Editing a minibinder against an archaeal K Homology domain-containing protein

The target is a K Homology domain-containing protein from Archaea.

Target sequence: MVNTIDMQEMRYLNLFERIMRVRTRFCLKYNEAIVFCVPKPLLSKAIGEGGKNIKKMSEVLRKRIKVVVAPQGIQDAESFIRAVVNPVTFKGIEISDNEIVVSGGSNKAALIGRNKRRLLEMQKIVKGFFGREFRIA

Starting binder sequence: QKEEDMDEFEAKMKELLRKGDIKGAKKFFKEKYEEFKKKYDKDFLENFKYSMADAILDVIDEKEFEELNQ

Folding the sequences together gives this model.
Amino acid sequence: MVNTIDMQEMRYLNLFERIMRVRTRFCLKYNEAIVFCVPKPLLSKAIGEGGKNIKKMSEVLRKRIKVVVAPQGIQDAESFIRAVVNPVTFKGIEISDNEIVVSGGSNKAALIGRNKRRLLEMQKIVKGFFGREFRIA
Amino acid sequence: QKEEDMDEFEAKMKELLRKGDIKGAKKFFKEKYEEFKKKYDKDFLENFKYSMADAILDVIDEKEFEELNQ
């Protein structure tokens, strides 16, 4: 997961640890936000009282910051995907050995995004965490 | 050229949405849709719909961030 772009990613991870006092192993890009994945028991600590840690990090980086619970396996895929795409909702999800398919319903356009950016970003995320292809029906 | 038209659309749409001018936003969308329909193909028009959805969500995310700062 580390390459030339990862120099900026390492800067984000170091800043996250310094501000949130929670170590995380990687971050994601989704919808121009930086998404950090933390163990469930550490979620409140990372966010901080009143979202103060998120606010501080967002001010320094001039980017939206999201913190979600790291999935522990395929059984967490739906909750993880719902957290990443929030506030966009979707009608249903089907998980198989080969792919994850989200039924977007009225929100299909919002899940795909301009130039298919959100779709492509989610495909990378799902492949990385779950080893599955991803599509929106 | 296509990207400039889309960037300009998104910027103005977000401005209208930030002001809460929903009627103006709907009117602007319809006007640009008809303009782009004459100028571009189906693939661009589909992406234009995706761009409209992105603009709405970006403004929603901004307002949620502002509420956390209060």

Every structure and binding outcome here comes from prediction, and none has been measured.

1. Problem: The starting design is the first incumbent, the design to beat. What does D5E, in the binder's first helix, do? Solution: The edit is predicted to be neutral and is not kept. It lengthens an acidic side chain by one carbon. Neither design can be placed reliably on the target, so there are no contacts to compare.

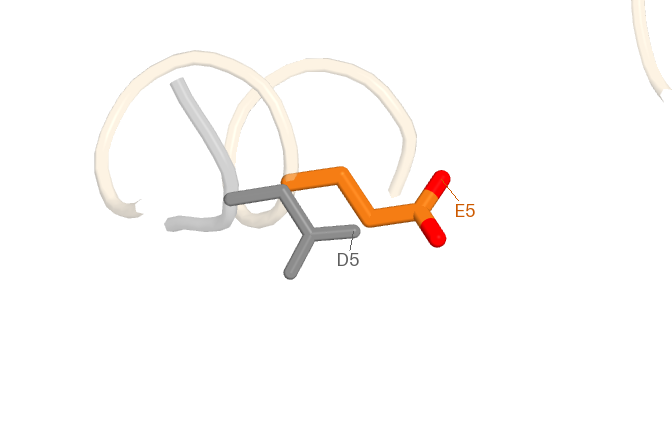
D5E, with the old side chain gray and the new one orange; target residues, blue in the close-ups, are too distant to be drawn here. Here and below, any dashes link polar atoms that lie close in one sampled model; the text follows the consensus of the predictions, so the two can differ.

2. Problem: How does M6F, one position along the same helix, fare? Solution: The mutant is inferior by the score, so M6 stays. A rigid aromatic ring replaces a flexible side chain, but with both binding modes uncertain, contacts cannot explain the loss.

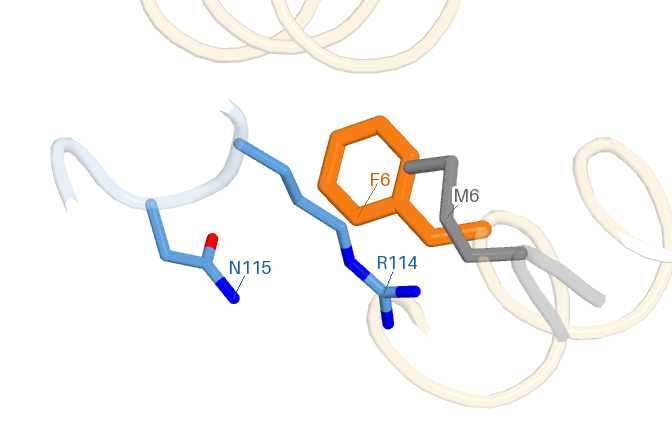
M6F, shown with target R114 and N115.

3. Problem: E10K reverses a charge in the first helix. What follows? Solution: It is predicted to weaken binding and is dropped. The binder still has no dependable placement, so the result cannot be tied to a particular target residue.

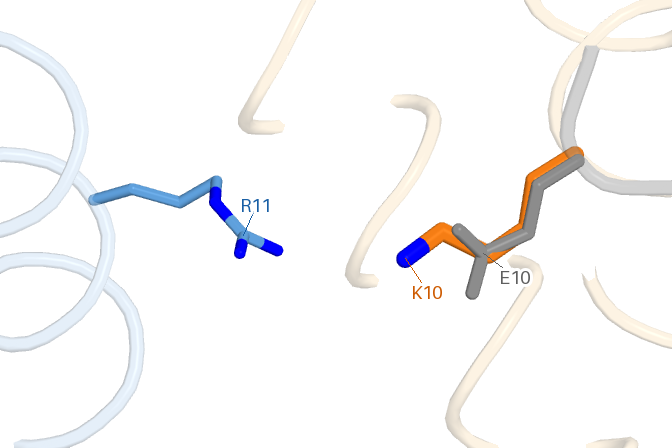
E10K with target R11, the old binder overlaid on the new pose.

4. Problem: What comes of D7Y, which trades a first-helix acid for an aromatic ring? Solution: A predicted loss, and D7 is retained. Size and charge change together, and neither complex is modelled firmly enough to show which matters.

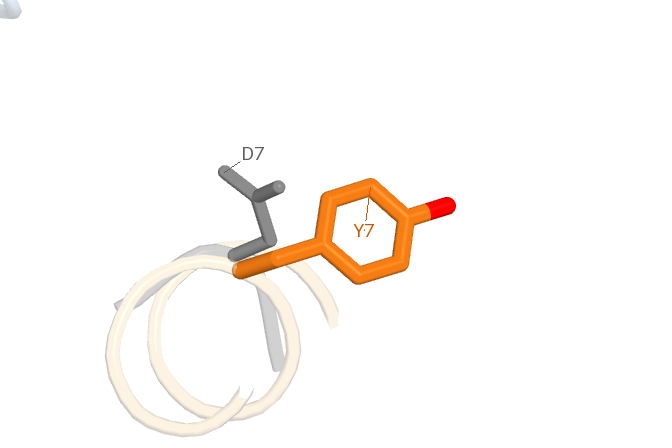
D7Y, the old binder overlaid on the new pose, with no target residue near enough to draw.

5. Problem: How does F48L, in the binder's third helix, compare with the incumbent? Solution: It is superior by the score and becomes the incumbent. The binder now adopts a credible pose, although its L48 makes no consistent contact with the target. The effect may be indirect, perhaps through the way the binder's helices fit together.

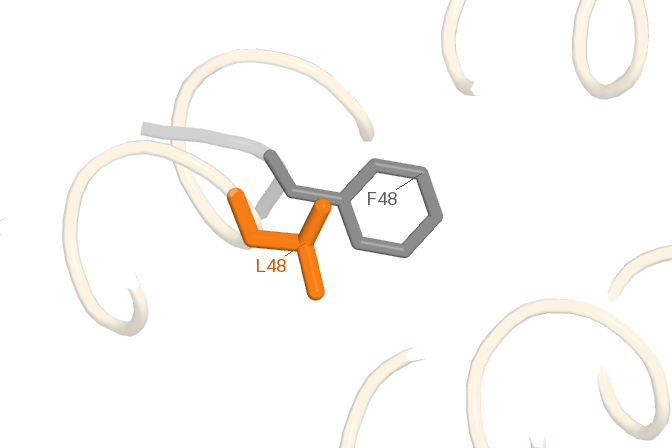
F48L, with no target residue within drawing range.

6. Problem: D7E keeps a first-helix charge and extends its reach. What is the effect? Solution: A large predicted loss, so the edit is discarded. In the incumbent, D7 forms a salt bridge with target R114, whereas the mutant cannot be placed with confidence. Since tyrosine also lost here, the position seems to need aspartate's short reach as well as its charge.

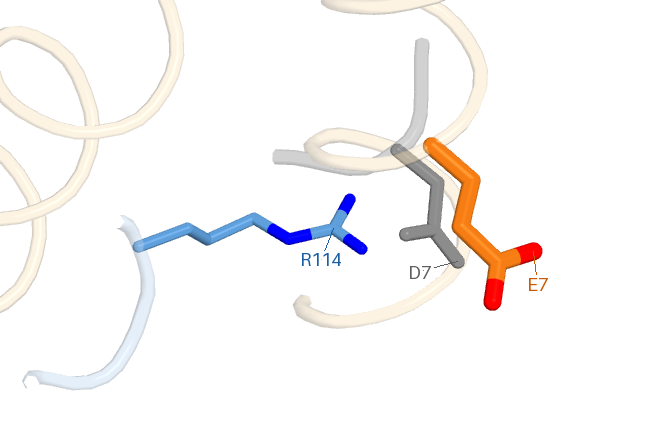
D7E, shown with target R114.

7. Problem: What happens with M6L + K49E + E67K, one edit in the first helix and two in the third? Solution: The combination is predicted to strengthen binding, and all three edits carry forward. Binder L6 rests against target R114, as methionine did. Binder position 49 only grazes target A109 with either charge, and position 67 has no lasting target contact before or after. Elsewhere, binder E3 gains a backbone hydrogen bond to target R114, and binder E10 now packs against that arginine. A closer fit around it may explain the gain, but no single edit can take the credit.

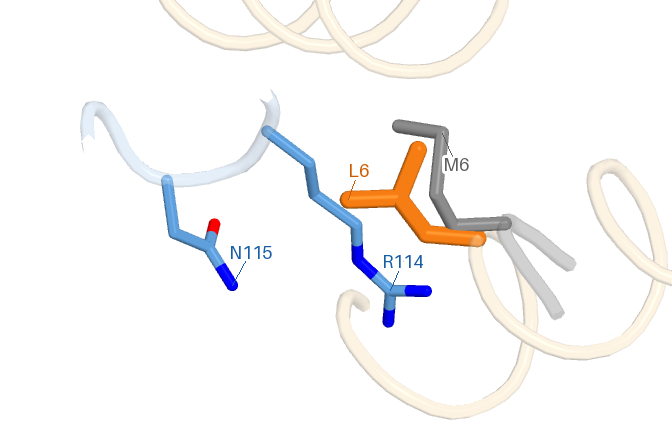
The M6L edit, shown with target R114 and N115.

8. Problem: N69H sits near the end of the third helix. How does it fare? Solution: It is predicted to be beneficial and joins the incumbent. Binder N69 had no stable partner on the target, while H69 lies against target E59. Binder D61 also gains a hydrogen bond to target N31, and binder L68 meets target K55. The broader histidine ring may help seat this end of the helix.

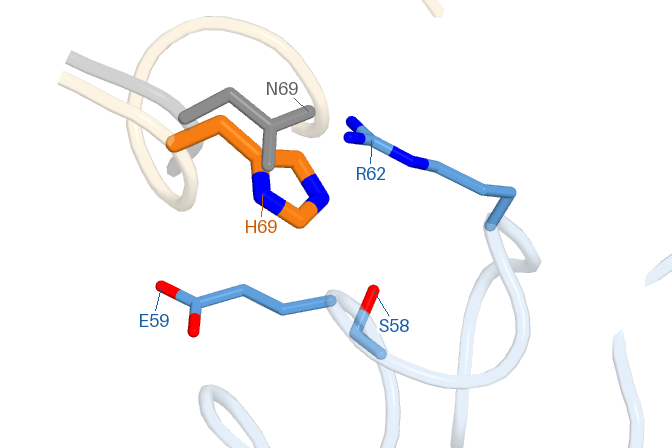
N69H, shown with target S58, E59 and R62.

9. Problem: What does L57E, placing an acid midway along the third helix, do? Solution: It is predicted to be deleterious, and L57 stays. The leucine contacts target V88, A110 and R118, and glutamate keeps only the first two. Binder D58 gains a hydrogen bond to target N31 and a salt bridge with target R118, and binder D61 reaches target P87. However, binder L6, E10 and D54 all stop packing against target R114. A charge beside nonpolar valine and alanine is probably costly, and the new contacts apparently do not compensate.

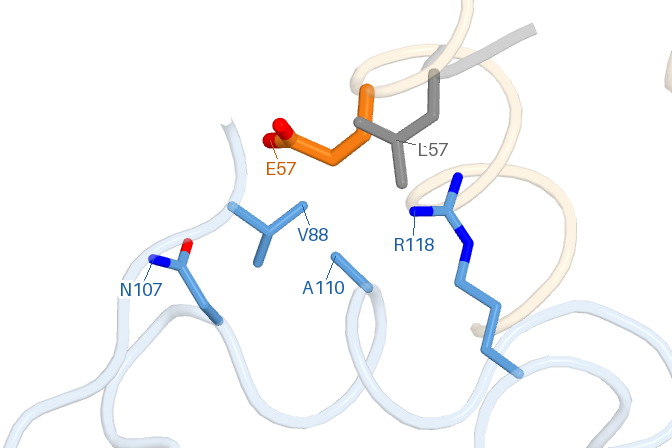
L57E, shown with target V88, N107, A110 and R118.

10. Problem: How does the third-helix mutant Y50D compare? Solution: It is far inferior by the score and is set aside. Binder Y50 covers target A109, I112 and G113, and with aspartate there the pose becomes unreliable. A short, charged group is probably a poor replacement for a broad ring on this nonpolar patch.

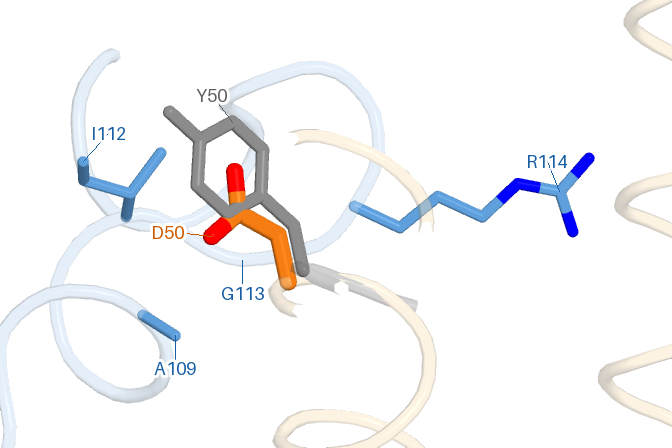
Y50D, shown with target A109, I112, G113 and R114.

11. Problem: E10W puts a large aromatic group on the first helix. What results? Solution: It is predicted to weaken binding greatly and is rejected. Binder E10 both lies along target R114 and forms a salt bridge with it, while the mutant has no trustworthy placement. Tryptophan can stack on arginine, but here the lost charge, the added bulk or both seem to matter more.

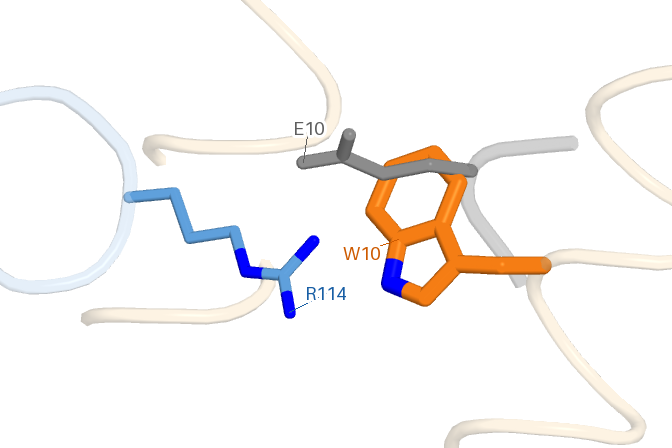
E10W with target R114, the mutant overlaid on the earlier design's pose.

12. Problem: What about E10L at the same position? Solution: A large predicted loss, so E10 remains. Leucine still touches target R114 but cannot form the salt bridge. Binder E3 also loses its backbone hydrogen bond and salt bridge to target R114, along with its hydrogen bond to target N115. Packing alone appears insufficient, and the acid may help hold the neighbouring polar contacts in place.

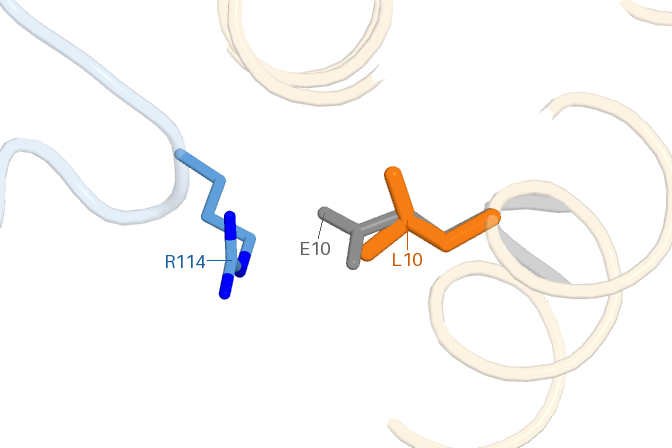
E10L, shown with target R114.

13. Problem: L6E adds another first-helix acid near target R114. How does it fare? Solution: The edit is predicted to be strongly deleterious and is not kept. Binder L6 packs against that arginine, and with glutamate no reliable pose emerges. Taken with the earlier M6F loss, this suggests that the position suits a medium-sized, nonaromatic hydrophobic residue. Another acid may also repel the binder's nearby E3, D7 and E10.

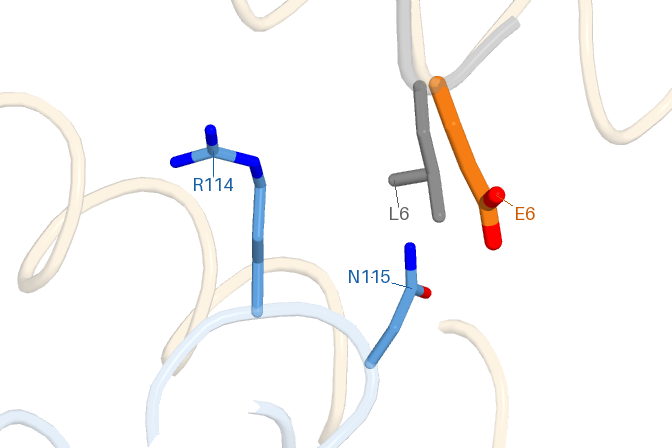
L6E, shown with target R114 and N115.

14. Problem: What is the effect of L57V, which shortens a nonpolar side chain in the third helix? Solution: A predicted gain, making this mutant the incumbent. Valine keeps target V88 and R118 and exchanges target A110 for P87. Binder D58 gains a hydrogen bond to target N31 and a salt bridge with target R118, and binder I60 meets target P87. In return, binder D54 stops packing on target R114, binder D61 loses its hydrogen bond to target N31, and binder F65 leaves target R62. Valine may let the helix settle differently while, unlike glutamate, keeping this patch nonpolar.

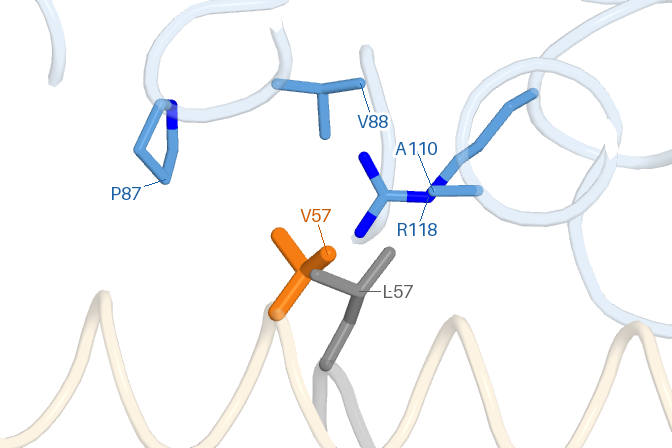
L57V, shown with target P87, V88, A110 and R118.

15. Problem: D61L removes a charge one turn farther along the third helix. What follows? Solution: The mutant is superior by the score and takes over as incumbent. Both side chains lie against target R64 and P87, but leucine probably better suits the proline ring and the hydrocarbon stem of the arginine. Binder E10 and D54 gain salt bridges with target R117, and binder H69 gains a hydrogen bond to target S58. Meanwhile, binder V57 leaves target P87, and binder D58 gives up its links to target N31 and R118, which therefore seem dispensable.

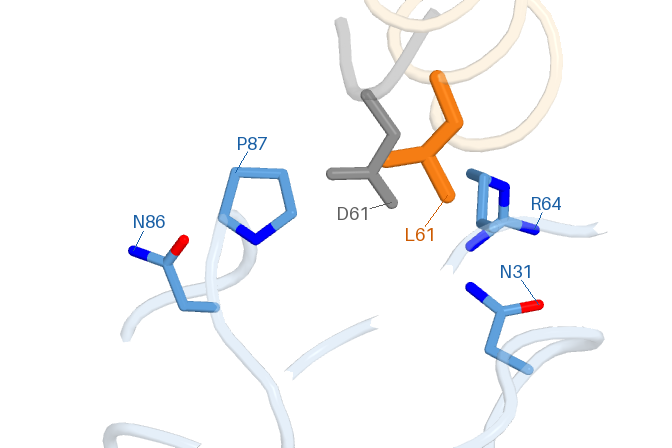
D61L, shown with target N31, R64, N86 and P87.

16. Problem: How does the first-helix edit E10K fare in the present incumbent? Solution: It is predicted to weaken binding sharply and is discarded. Binder E10 packs against target R114 and forms salt bridges with both R114 and R117, whereas lysine holds no regular target contact. Binder S51 also parts from target R114, and binder D54 loses its salt bridge with target R117. Repulsion is a likely contributor, and the losses with tryptophan and leucine also point to a need for negative charge here.

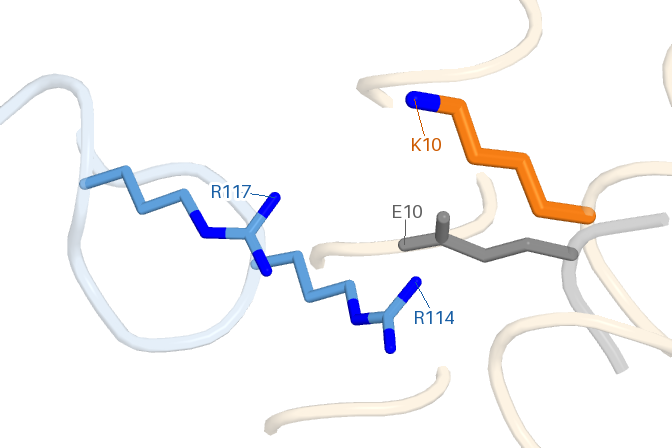
E10K, shown with target R114 and R117.

17. Problem: H69N restores the starting residue near the end of the third helix. What happens? Solution: The mutant is inferior by the score, so H69 stays. Histidine hydrogen-bonds to target S58 and rests on target S58 and E59, while asparagine merely brushes E59. This agrees with the earlier N69H result and suggests that the ring helps secure the binder's tip.

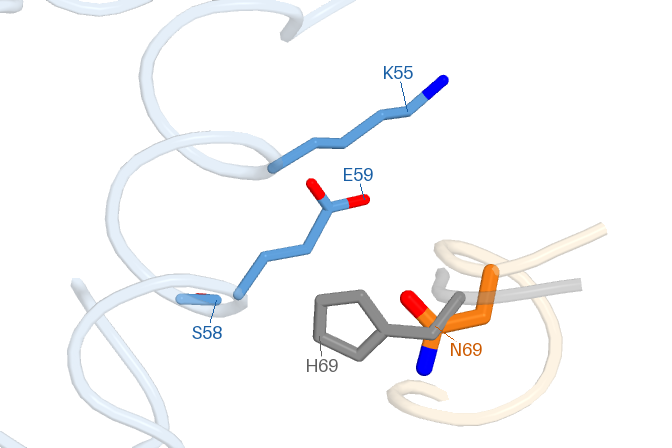
H69N, shown with target K55, S58 and E59.

18. Problem: What does Y50L, an aromatic-to-aliphatic edit in the third helix, do? Solution: It brings a large predicted loss, and Y50 is retained. Leucine touches the same target residues, A109, I112 and G113, so the local partners do not explain the drop. Farther away, binder H69 loses both its hydrogen bond and its packing with target S58. Since aspartate also lost heavily, the flat tyrosine ring may be what positions the helix.

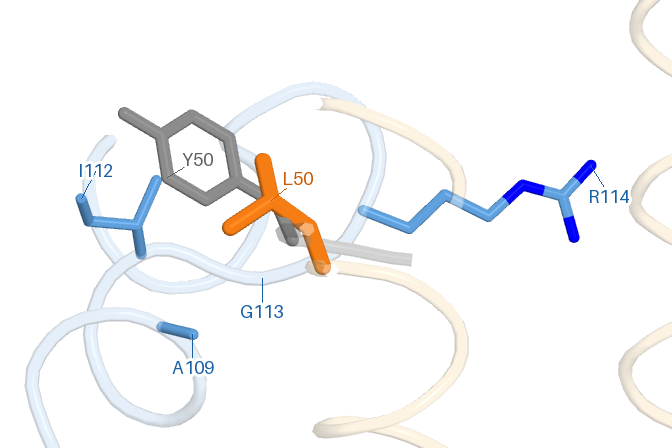
Y50L, shown with target A109, I112, G113 and R114.

The best design overall is mutant 15, which carries M6L + F48L + K49E + L57V + D61L + E67K + N69H. It is far superior to the starting design by the score, and its interface is predicted with confidence.

Final binder sequence: QKEEDLDEFEAKMKELLRKGDIKGAKKFFKEKYEEFKKKYDKDFLENLEYSMADAIVDVILEKEFEKLHQ

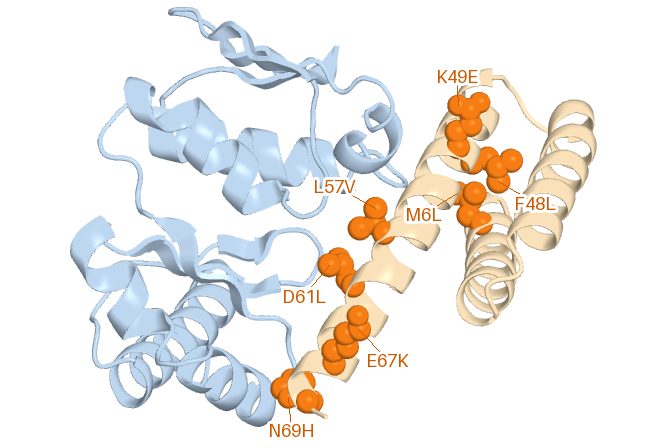
The whole final complex, with the target pale blue, the binder pale orange and the side chains that differ from the start as orange spheres.

The predictions favor a binder that surrounds target R114 and R117 with well-placed acids. Binder E3, D7 and E10 form salt bridges with target R114, and binder E10 and D54 do so with target R117. Of the residues tried, aspartate does best at binder position 7 and glutamate at position 10, while position 6 appears to suit a medium-sized hydrophobic side chain such as leucine. Binder E3 and N47 add hydrogen bonds to target N115, although neither was tested by an edit.

Along the binder's third helix, the predictions favor closely fitted packing: tyrosine at position 50 over target A109, I112 and G113, valine at 57 against target V88, leucine at 61 against target R64 and P87, and histidine at 69 beside target S58 and E59. Leucine is also favored over phenylalanine at binder position 48, apparently for indirect reasons. The separate contributions of M6L, K49E and E67K remain unknown.

The predictions argue against removing the acid at binder position 10, replacing the aspartate at 7 even with glutamate, placing acids at the packing positions 6, 50 and 57, or giving up the rings at 50 and 69. Although the target site is rich in arginine, negative charge appears to help only where its position and reach suit a partner.